The binder covers a patch on an HPr-family phosphocarrier protein from Eubacteriales where two helices lie beside a loop and the edge of a sheet. The helices offer several hydrophobic side chains, while the loop and strands present more polar and charged groups. The binder is an antibody Fv with a heavy and a light chain. All structures and binding outcomes here are computed, and none has been tested by experiment.

Target sequence: MKEEVNGMSKKEIIVSNVSEEHNNPIAELVQVACRFDSEIILESDNRRINAKSIMGIMAFNPSKGMTVNIEANGEDEQEALVAMEKFLVCE

Starting binder: VH: QITLKESGPTLVKPTQTLTLTCTFSGFSLNTVDVYISWIRQPPGKALEWLASITYADVTTNNPSLKSRLTVTKDTSKNQVVLTMTNMDPVDTATYYCARILSIRPYADIFDVWGQGTLVTVSS VL: DIQMTQSPSSLSTSVGDRVTITCRASQGIFKQLAWYQQKPGKAPKLLIYAASRLQSGVASRFSGSGSGTDFTFTISSLQPEDVATYFCQQLASYPATFGQGTKLEIK

A model of the two together, with the target as the first chain:
């Protein structure tokens, strides 16, 4: 018997000084997400939002000290996860 | 089954404040992937986005009109309200409310529109 | 703001003909472009999103392509009910912006 598991990359991070390190962090984060074909989800406090949605990201408002789960699912999911993490932790 | 309908005055005098109400049904604004926008279309001209509101009451206004626009919601009545100050004849347009839907793995779309209401600004 | 420029501004052609409308963005918008149909006195109807994805319930004769700054909308075989104005729209950045429209008529 085979069990098939859909690939997905996940990582928990703590958002860094995005408002100090990025000129327009909301728009820039959405732009980072839009480079990838994968589905990208940000989750905090049981709120799951599409990282490619500028309205969703504004309402989510990732801020310093916020604990965020990043999920990526697709052929470029690992690259997407790395890019999203680098942006949110300001690396 | 999903509907949006704009209501409010159809004639407004210059300098007055316009208040329009969008009444919707068949969906909720309490989800992270559904939003409401106001868009207008002057007669014979292109559509112009005015403002959007999210589940968390975060609003985004068109920068060219930012100080004139206020958007609020009343989820108990399934309503979103646009207030636009200091109306001028150039603001004569059909005003629409529309649903924004966030579609994974894509971005936002305006998937359902109200029928629109013509607002004429004239003495 | 991202300016959206459509071409042509109007088009008159025959039933059964292939129709092509283009839209250019003033800066890169990836694939975050939608196409709408608007008939006189009516609200816009979404046809295509994400540059190339057909909205549910929309006829398969409509299609879209492109990414970055240059986008194309196609009707493979024009039908009488397709007489309308067609708009492109981006939501890669706020404010959302719309093309000026292409009025499509039948000879």
């Amino acid at each position: 018997m085979k069990e098939e598991v859909n690939g997905m990359s996940k990582k928990e991070i703590i958002v860094s000084n995005v408002s100090e390190e990025h000129n327009n962090p909301i728009a820039e984060l959405v732009q980072v997400a839009c480079r990838f074909d994968s589905e990208i989800i940000l989750e905090s406090d049981n709120r799951r939002i599409n990282a490619k949605s500028i309205m969703g990201i504004m309402a989510f408002n990732p801020s310093k000290g916020m604990t965020v789960n990043i999920e990526a699912n697709g052929e470029d999911e690992q690259e997407a996860l790395v890019a999203m993490e680098k942006f949110l932790v300001c690396e | 089954q999903i509907t949006l309908k704009e209501s409010g005055p159809t004639l407004v005098k210059p300098t007055q404040t316009l208040t329009l109400t969008c009444t919707f049904s068949g969906f909720s604004l309490n989800t992270v992937d559904v939003y409401i926008s106001w868009i207008r279309q002057p007669p014979g001209k292109a559509l112009e986005w005015l403002a959007s509101i999210t589940y968390a009451d975060v609003t985004t206004n068109n920068p060219s009109l930012k100080s004139r626009l206020t958007v609020t919601k009343d989820t108990s009545k399934n309503q979103v309200v646009l207030t636009m100050t200091n109306m001028d004849p150039v603001d004569t347009a059909t005003y629409y409310c529309a649903r924004i839907l966030s579609i994974r793995p894509y971005a936002d779309i305006f998937d359902v529109w109200g029928q629109g209401t013509l607002v004429t600004v004239s003495s | 703001d991202i300016q959206m420029t459509q071409s042509p501004s109007s088009l008159s052609t025959s039933v059964g003909d292939r129709v092509t409308i283009t839209c250019r963005a003033s800066q890169g918008i990836f694939k975050q472009l939608a196409w709408y149909q608007q008939k006189p006195g009516k609200a816009p109807k979404l046809l295509i999103y994400a540059a190339s994805r057909l909205q549910s319930g929309v006829a398969s004769r409509f299609s879209g392509s492109g990414s970055g700054t240059d986008f194309t909308f196609t009707i493979s075989s024009l039908q009488p009910e397709d007489v309308a104005t067609y708009f492109c729209q981006q939501l890669a950045s706020y404010p959302a912006t719309f093309g000026q429209g292409t009025k499509l008529e039948i000879k």

Residues are numbered sequentially along each chain, not by an antibody scheme. Each design is made from, and compared with, the best design so far, initially the starting binder.

Would you rate heavy R104K as positive, negative or null for affinity?

Prediction: Null, most likely, so arginine stays. In CDR-H3, lysine still rests against target E39, I41 and N50, but lacks the salt bridge to E39 and the hydrogen bond to the R48 backbone. It also avoids a close approach to the positive charge of target R48, which may offset those losses.

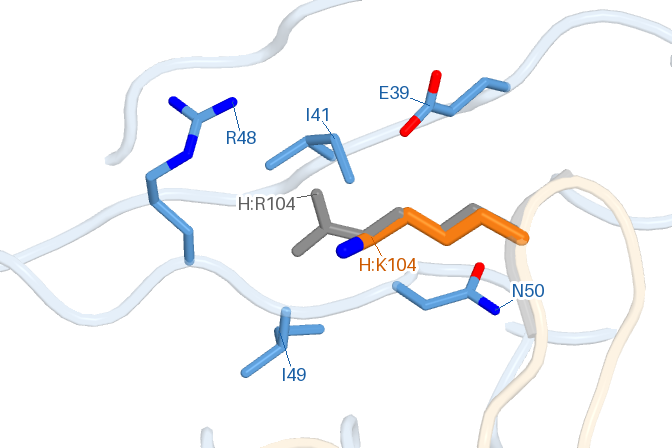
Heavy R104K is shown with the old side chain in gray, the new one in orange, and target E39, I41, R48, I49 and N50 in blue. Here and below, any dashes link polar atoms that lie close in one sampled model; the text follows the consensus of the predictions, so the two can differ.

Is binding increased, decreased or unchanged by heavy Y106Q/light Q32M?

Prediction: Decreased. Light M32 keeps the contact with target C34, but heavy position 106 loses its backbone hydrogen bond to target N50. Heavy S102 switches from target N50 to S53, and heavy R104 leaves target E39. This suggests a disturbed CDR-H3, though either replacement could be responsible.

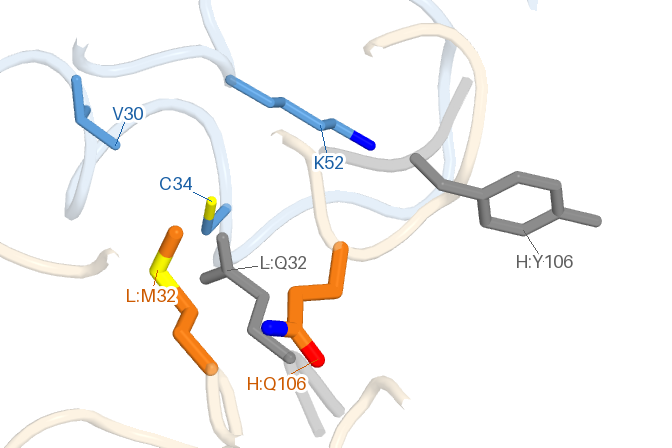
Heavy Y106Q/light Q32M is shown with target V30, C34 and K52.

Does heavy V32Y gain or lose affinity compared with the best design so far?

Prediction: Neither; affinity should be conserved, and valine stays. The larger CDR-H1 side chain keeps target I49 and reaches R47, while heavy T54 loses target A59. The changes may simply cancel.

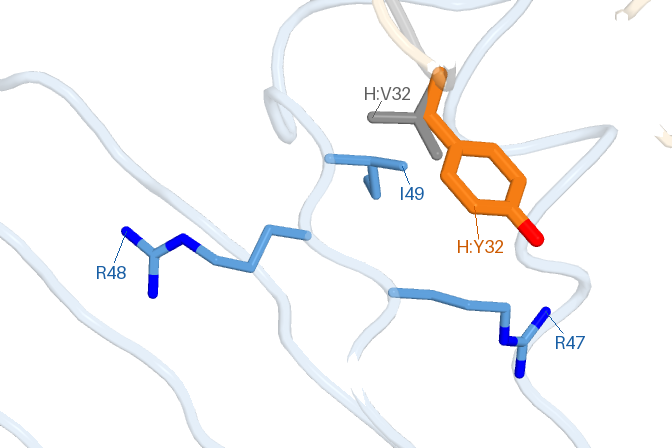
Heavy V32Y is shown beside target R47, R48 and I49.

Does heavy S102N enhance binding?

Prediction: No, it is expected to reduce binding. Asparagine hydrogen-bonds to target N50 as serine does, and also lies against it, so the contacts do not explain the loss. The small hydroxyl may fit this part of CDR-H3 more easily than an amide.

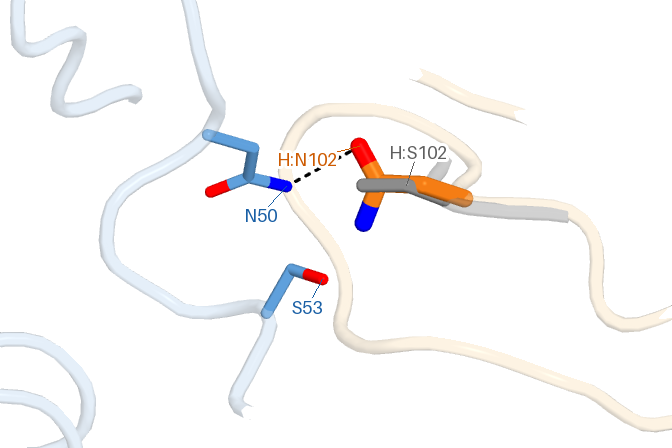
Heavy S102N is shown with target N50 and S53.

Would you rate heavy V34L/light A92L as positive, negative or null for affinity?

Prediction: Positive, most likely, and both replacements are carried forward. In CDR-L3, light position 92 trades a backbone hydrogen bond to target Q31 for packing against that helix residue. Heavy position 34 has no stable target contact before or after, and heavy R104 loses its salt bridge. Better coverage of the helix is a plausible cause, but an internal contribution from heavy L34 cannot be excluded.

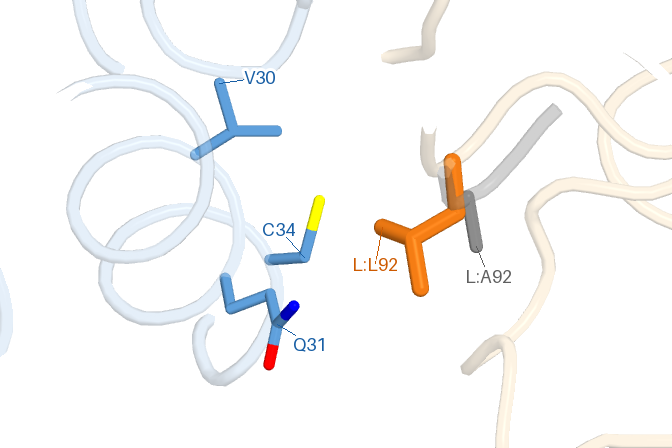
Light A92L is shown with target V30, Q31 and C34.

Is binding increased, decreased or unchanged by heavy Y35G/heavy V58F/light F30V?

Prediction: Unchanged, so this design is set aside. Heavy G35 gives up the hydrogen bond to the target G56 backbone and most contact with M55. Heavy F58 reaches target M58 as well as A59, whereas light V30 keeps target C34 but loses Q31 and R35. A level result can conceal opposing effects.

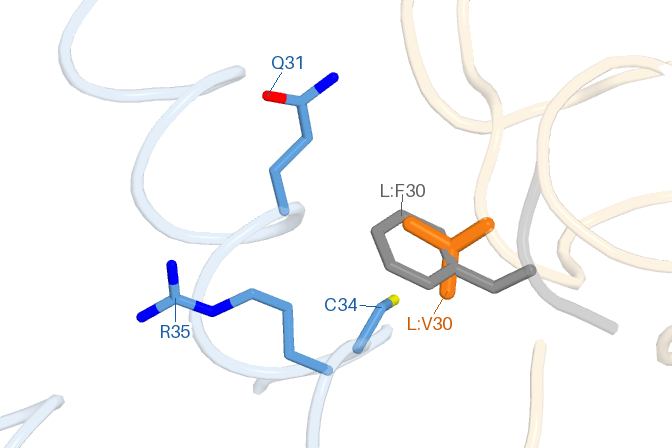
Light F30V is shown with target Q31, C34 and R35.

Does heavy Y35G alone gain or lose affinity?

Prediction: It gains affinity and joins the best design so far. Removing this CDR-H1 ring again sacrifices contacts with target M55 and G56, and some CDR-H2 contacts go too. However, heavy D108 now hydrogen-bonds to the target I54 backbone, and light Q32 to the target K52 backbone. The tyrosine may have prevented closer seating. By comparison, heavy V58F and light F30V together appear to cancel this benefit.

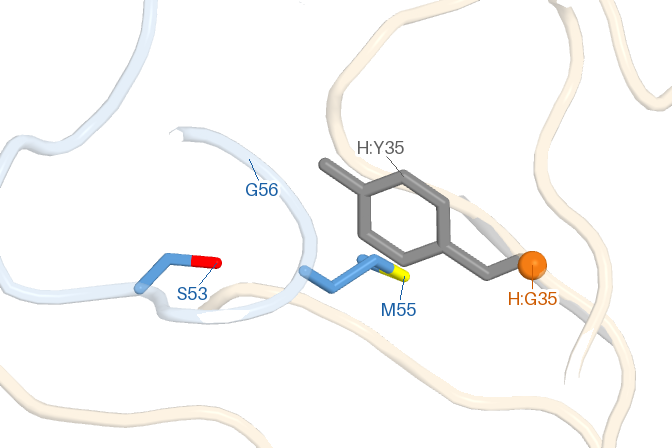
Heavy Y35G is shown near target S53, M55 and G56.

Does light L92G enhance binding?

Prediction: No, modelled binding falls sharply. Leucine lies against target Q31, whereas glycine only grazes V30, Q31 and C34. Light Q32 also loses its bond to the target K52 backbone. The leucine probably both covers the helix and steadies the loop, which flexible glycine would do poorly.

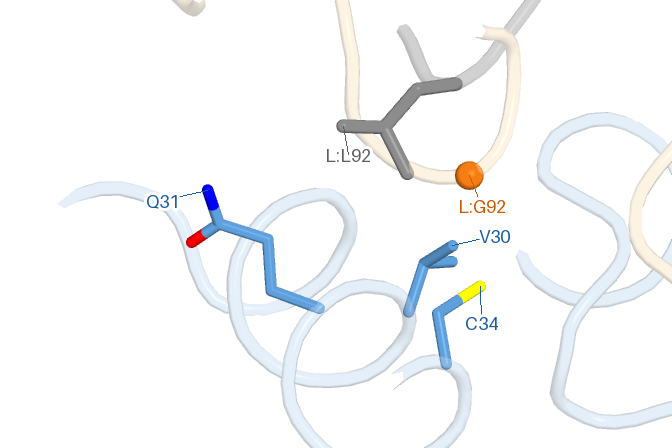
Light L92G is shown with target V30, Q31 and C34.

Would you rate heavy L34I/heavy Y55R/light L91I as positive, negative or null for affinity?

Prediction: Negative, most likely. Heavy position 34 still only brushes target M55, and neither residue at heavy position 55 holds a lasting contact. Light L91 sits against target I54, but isoleucine, which branches closer to the backbone, scarcely reaches it. That lost fit is a plausible cause, though it is not isolated.

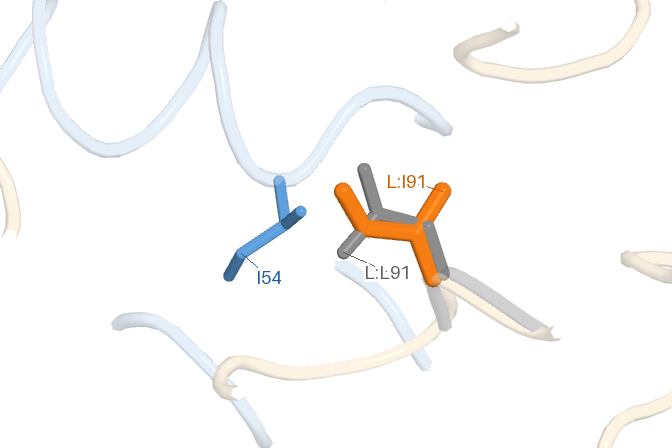
Light L91I is shown beside target I54.

Is binding increased, decreased or unchanged by heavy P105E/light Y94K?

Prediction: Greatly decreased. Heavy E105 puts a negative charge next to target E39, and its neighbor R104 loses target I41 and N50. Light K94 keeps target M58 but loses I54. Both charge repulsion and a charge on a hydrophobic patch could contribute.

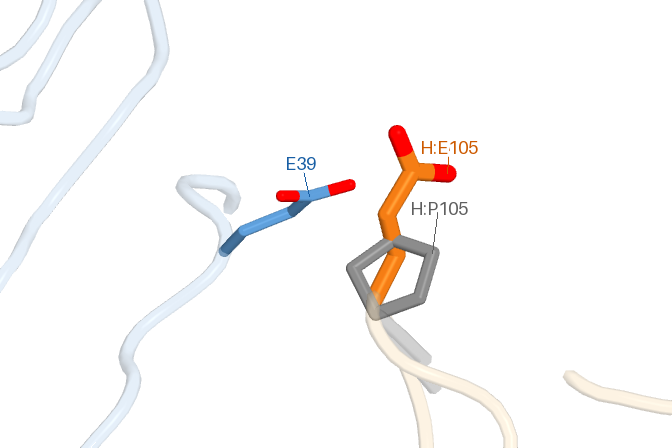
Heavy P105E is shown beside target E39.

Does heavy P105G/light Y94D gain or lose affinity?

Prediction: It loses a great deal of affinity. Heavy G105 makes a backbone hydrogen bond to target K52 but no longer lies against E39. Light D94 loses target M58 and hardly meets I54, and the bonds gained with heavy Y35G disappear. A looser CDR-H3, a short acid facing nonpolar side chains, or both may explain it.

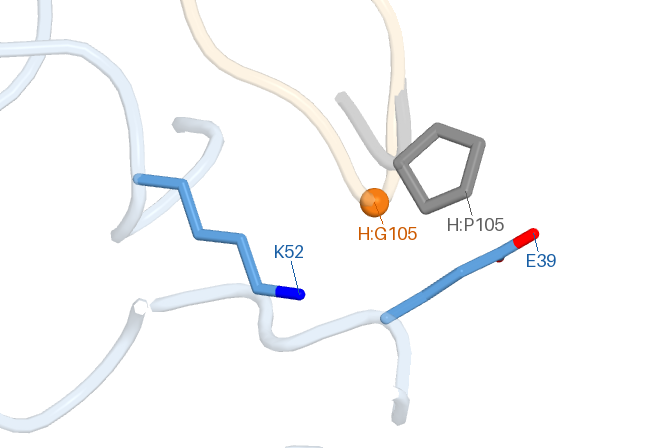
Heavy P105G is shown with target E39 and K52.

Does heavy A107Q enhance binding?

Prediction: No, binding should be unaltered, and alanine stays. Alanine only skims target N50, and glutamine finds no lasting partner, so little is lost or gained at the interface.

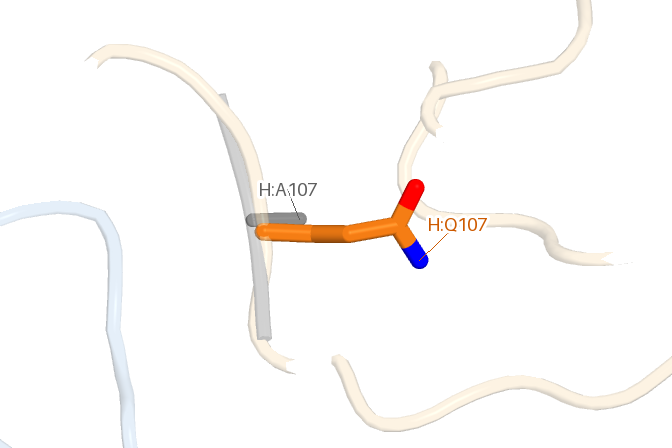
Heavy A107Q is shown with no target residue close enough to draw.

Would you rate heavy Y55V/light Y94F as positive, negative or null for affinity?

Prediction: Negative, most likely. Light F94 retains target I54 and M58, and heavy position 55 has no stable contact either way, so the direct contacts offer no explanation. Elsewhere, heavy V58 loses target A59 and heavy S102 moves from target N50 to S53, suggesting an indirect shift.

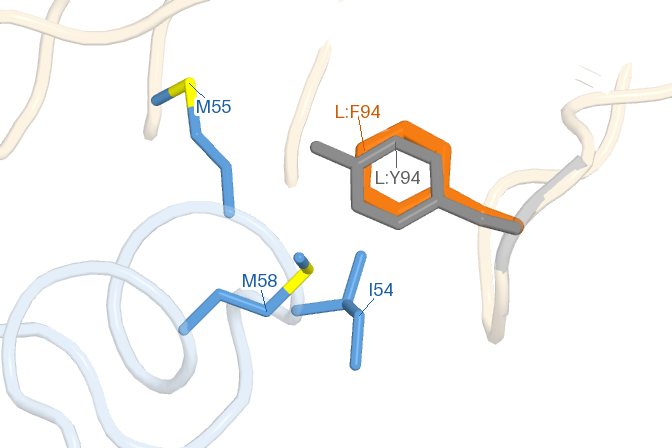
Light Y94F is shown with target I54, M55 and M58.

Is binding increased, decreased or unchanged by heavy Y106V/D108N?

Prediction: Decreased. Heavy position 106 remains at the margin of target N50 and K52. Heavy N108 keeps target S53 but loses the hydrogen bonds to the I54 and M55 backbone. A carboxylate suits the exposed backbone NH groups at the start of a helix, so a neutral amide may be a poorer partner, although the valine could also matter.

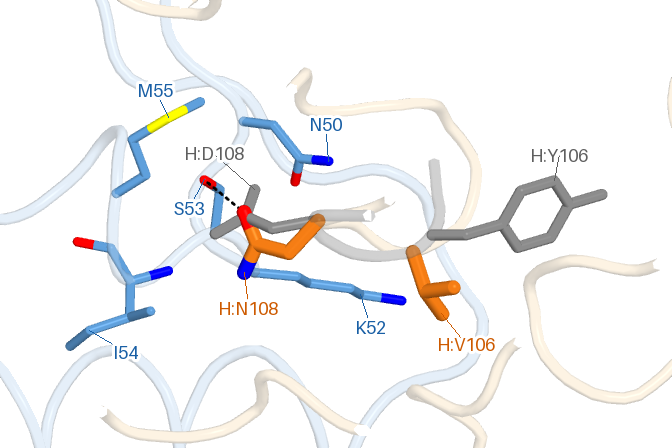
Heavy Y106V/D108N is shown with target N50, K52, S53, I54 and M55.

Does heavy T54F/heavy I100Y/light Q32W gain or lose affinity?

Prediction: It loses affinity by a wide margin. Beforehand, heavy T54 and I100 both touch target M55, while light Q32 meets target C34 and the K52 backbone. The variant cannot be placed reliably on the target, so its contacts are unknown. Three large aromatic groups may overcrowd the interface.

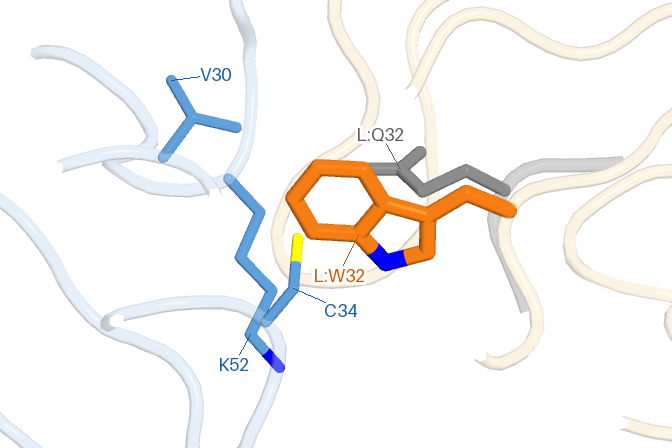
Light Q32W, laid onto the earlier design's pose, is shown with target V30, C34 and K52.

Does heavy L101M/heavy A107G/light S93L enhance binding?

Prediction: Yes, it is expected to enhance binding, and all three replacements are kept. Light S93 only brushes target I54, whereas leucine reaches target A27, and neighboring light L92 adds contact with target C34. Heavy positions 101 and 107 touch the target only faintly, before and after. Wider hydrophobic coverage of the helix is a reasonable explanation, but the three effects are not separated.

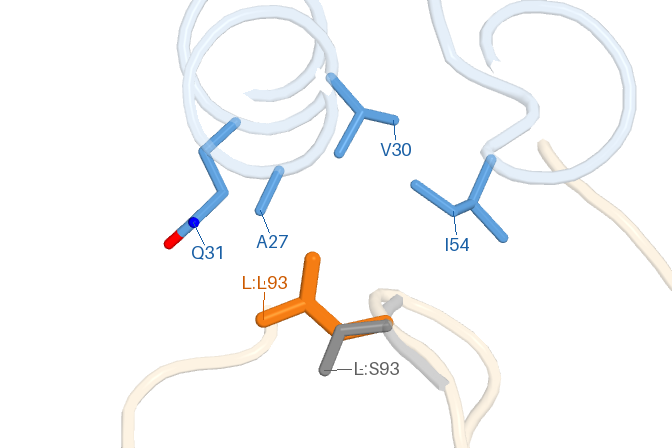
Light S93L is shown with target A27, V30, Q31 and I54.

Would you rate light Y94L as positive, negative or null for affinity?

Prediction: Null, most likely, so tyrosine stays. Leucine preserves the contacts with target I54 and M58 and adds M55, while heavy V58 loses target M58. An aliphatic side chain can apparently cover this patch about as well as tyrosine.

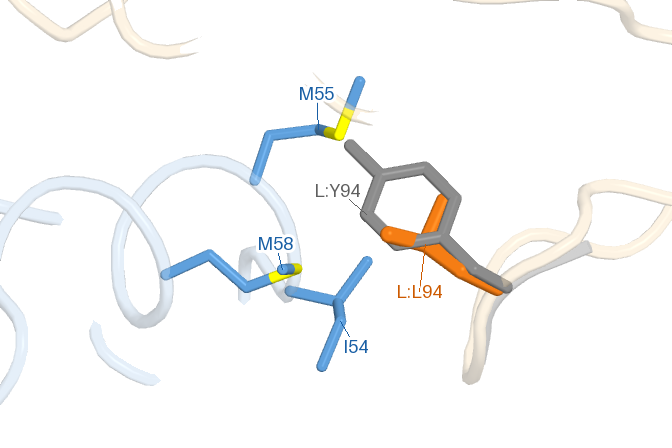
Light Y94L is shown with target I54, M55 and M58.

Does heavy P105L/heavy Y106W/light Y94K enhance binding?

Prediction: No, computed binding is much weaker. Heavy L105 and light K94 keep their predecessors' contacts, but heavy W106 loses the backbone hydrogen bond to target N50. Heavy R104 regains its salt bridge to target E39 while losing its packing against N50 and its bond to the R48 backbone. A distorted CDR-H3 or the cost of holding lysine against hydrophobic residues could be responsible.

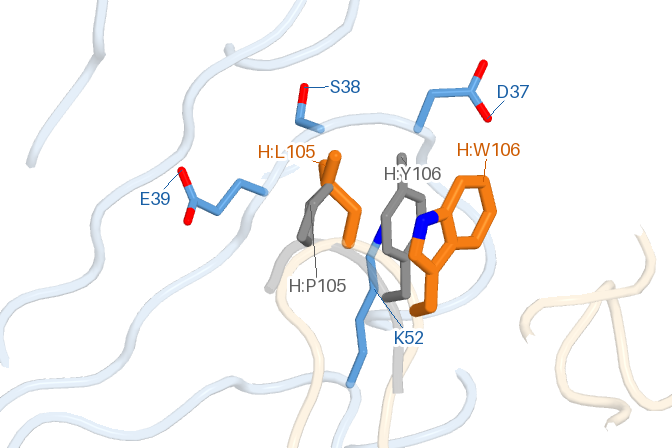
Heavy P105L/Y106W is shown with target D37, S38, E39 and K52.

The best design overall carries heavy V34L/Y35G/L101M/A107G and light A92L/S93L. It is predicted to bind far better than the starting binder, and its interface is modelled with confidence.

Its sequence is: VH: QITLKESGPTLVKPTQTLTLTCTFSGFSLNTVDLGISWIRQPPGKALEWLASITYADVTTNNPSLKSRLTVTKDTSKNQVVLTMTNMDPVDTATYYCARIMSIRPYGDIFDVWGQGTLVTVSS VL: DIQMTQSPSSLSTSVGDRVTITCRASQGIFKQLAWYQQKPGKAPKLLIYAASRLQSGVASRFSGSGSGTDFTFTISSLQPEDVATYFCQQLLLYPATFGQGTKLEIK

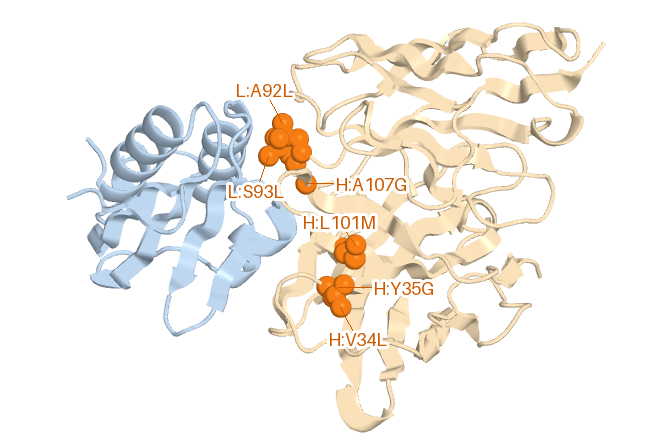
The whole complex is shown with the target in pale blue, the binder in pale orange, and side chains that differ from the start as orange spheres.

Against the target's helices, the predictions favor a hydrophobic CDR-L3: leucines at light positions 91, 92 and 93 covering target I54, Q31, C34 and A27, and tyrosine or leucine at light 94 over target I54 and M58. Light F30 extends the coverage to target R35. Around target M55 they favor modest bulk, with glycine at heavy 35 and with heavy T54 and I100 providing the contact.

Along the polar loop and strands, they favor serine at heavy 102 for target N50, arginine or lysine at heavy 104 across target E39 and I41, and aspartate at heavy 108 for target S53 and the backbone that follows it. The best design also retains heavy P105 and Y106 and light Q32, which hydrogen-bond to target N50 or K52.

The clearest things to avoid are glycine at light 92, asparagine at heavy 102 and tyrosine at heavy 35. Judging only from combined replacements, the predictions also disfavor a charge at light 94 together with loss of heavy P105, neutralizing heavy D108, and adding several large aromatics around target M55 and C34.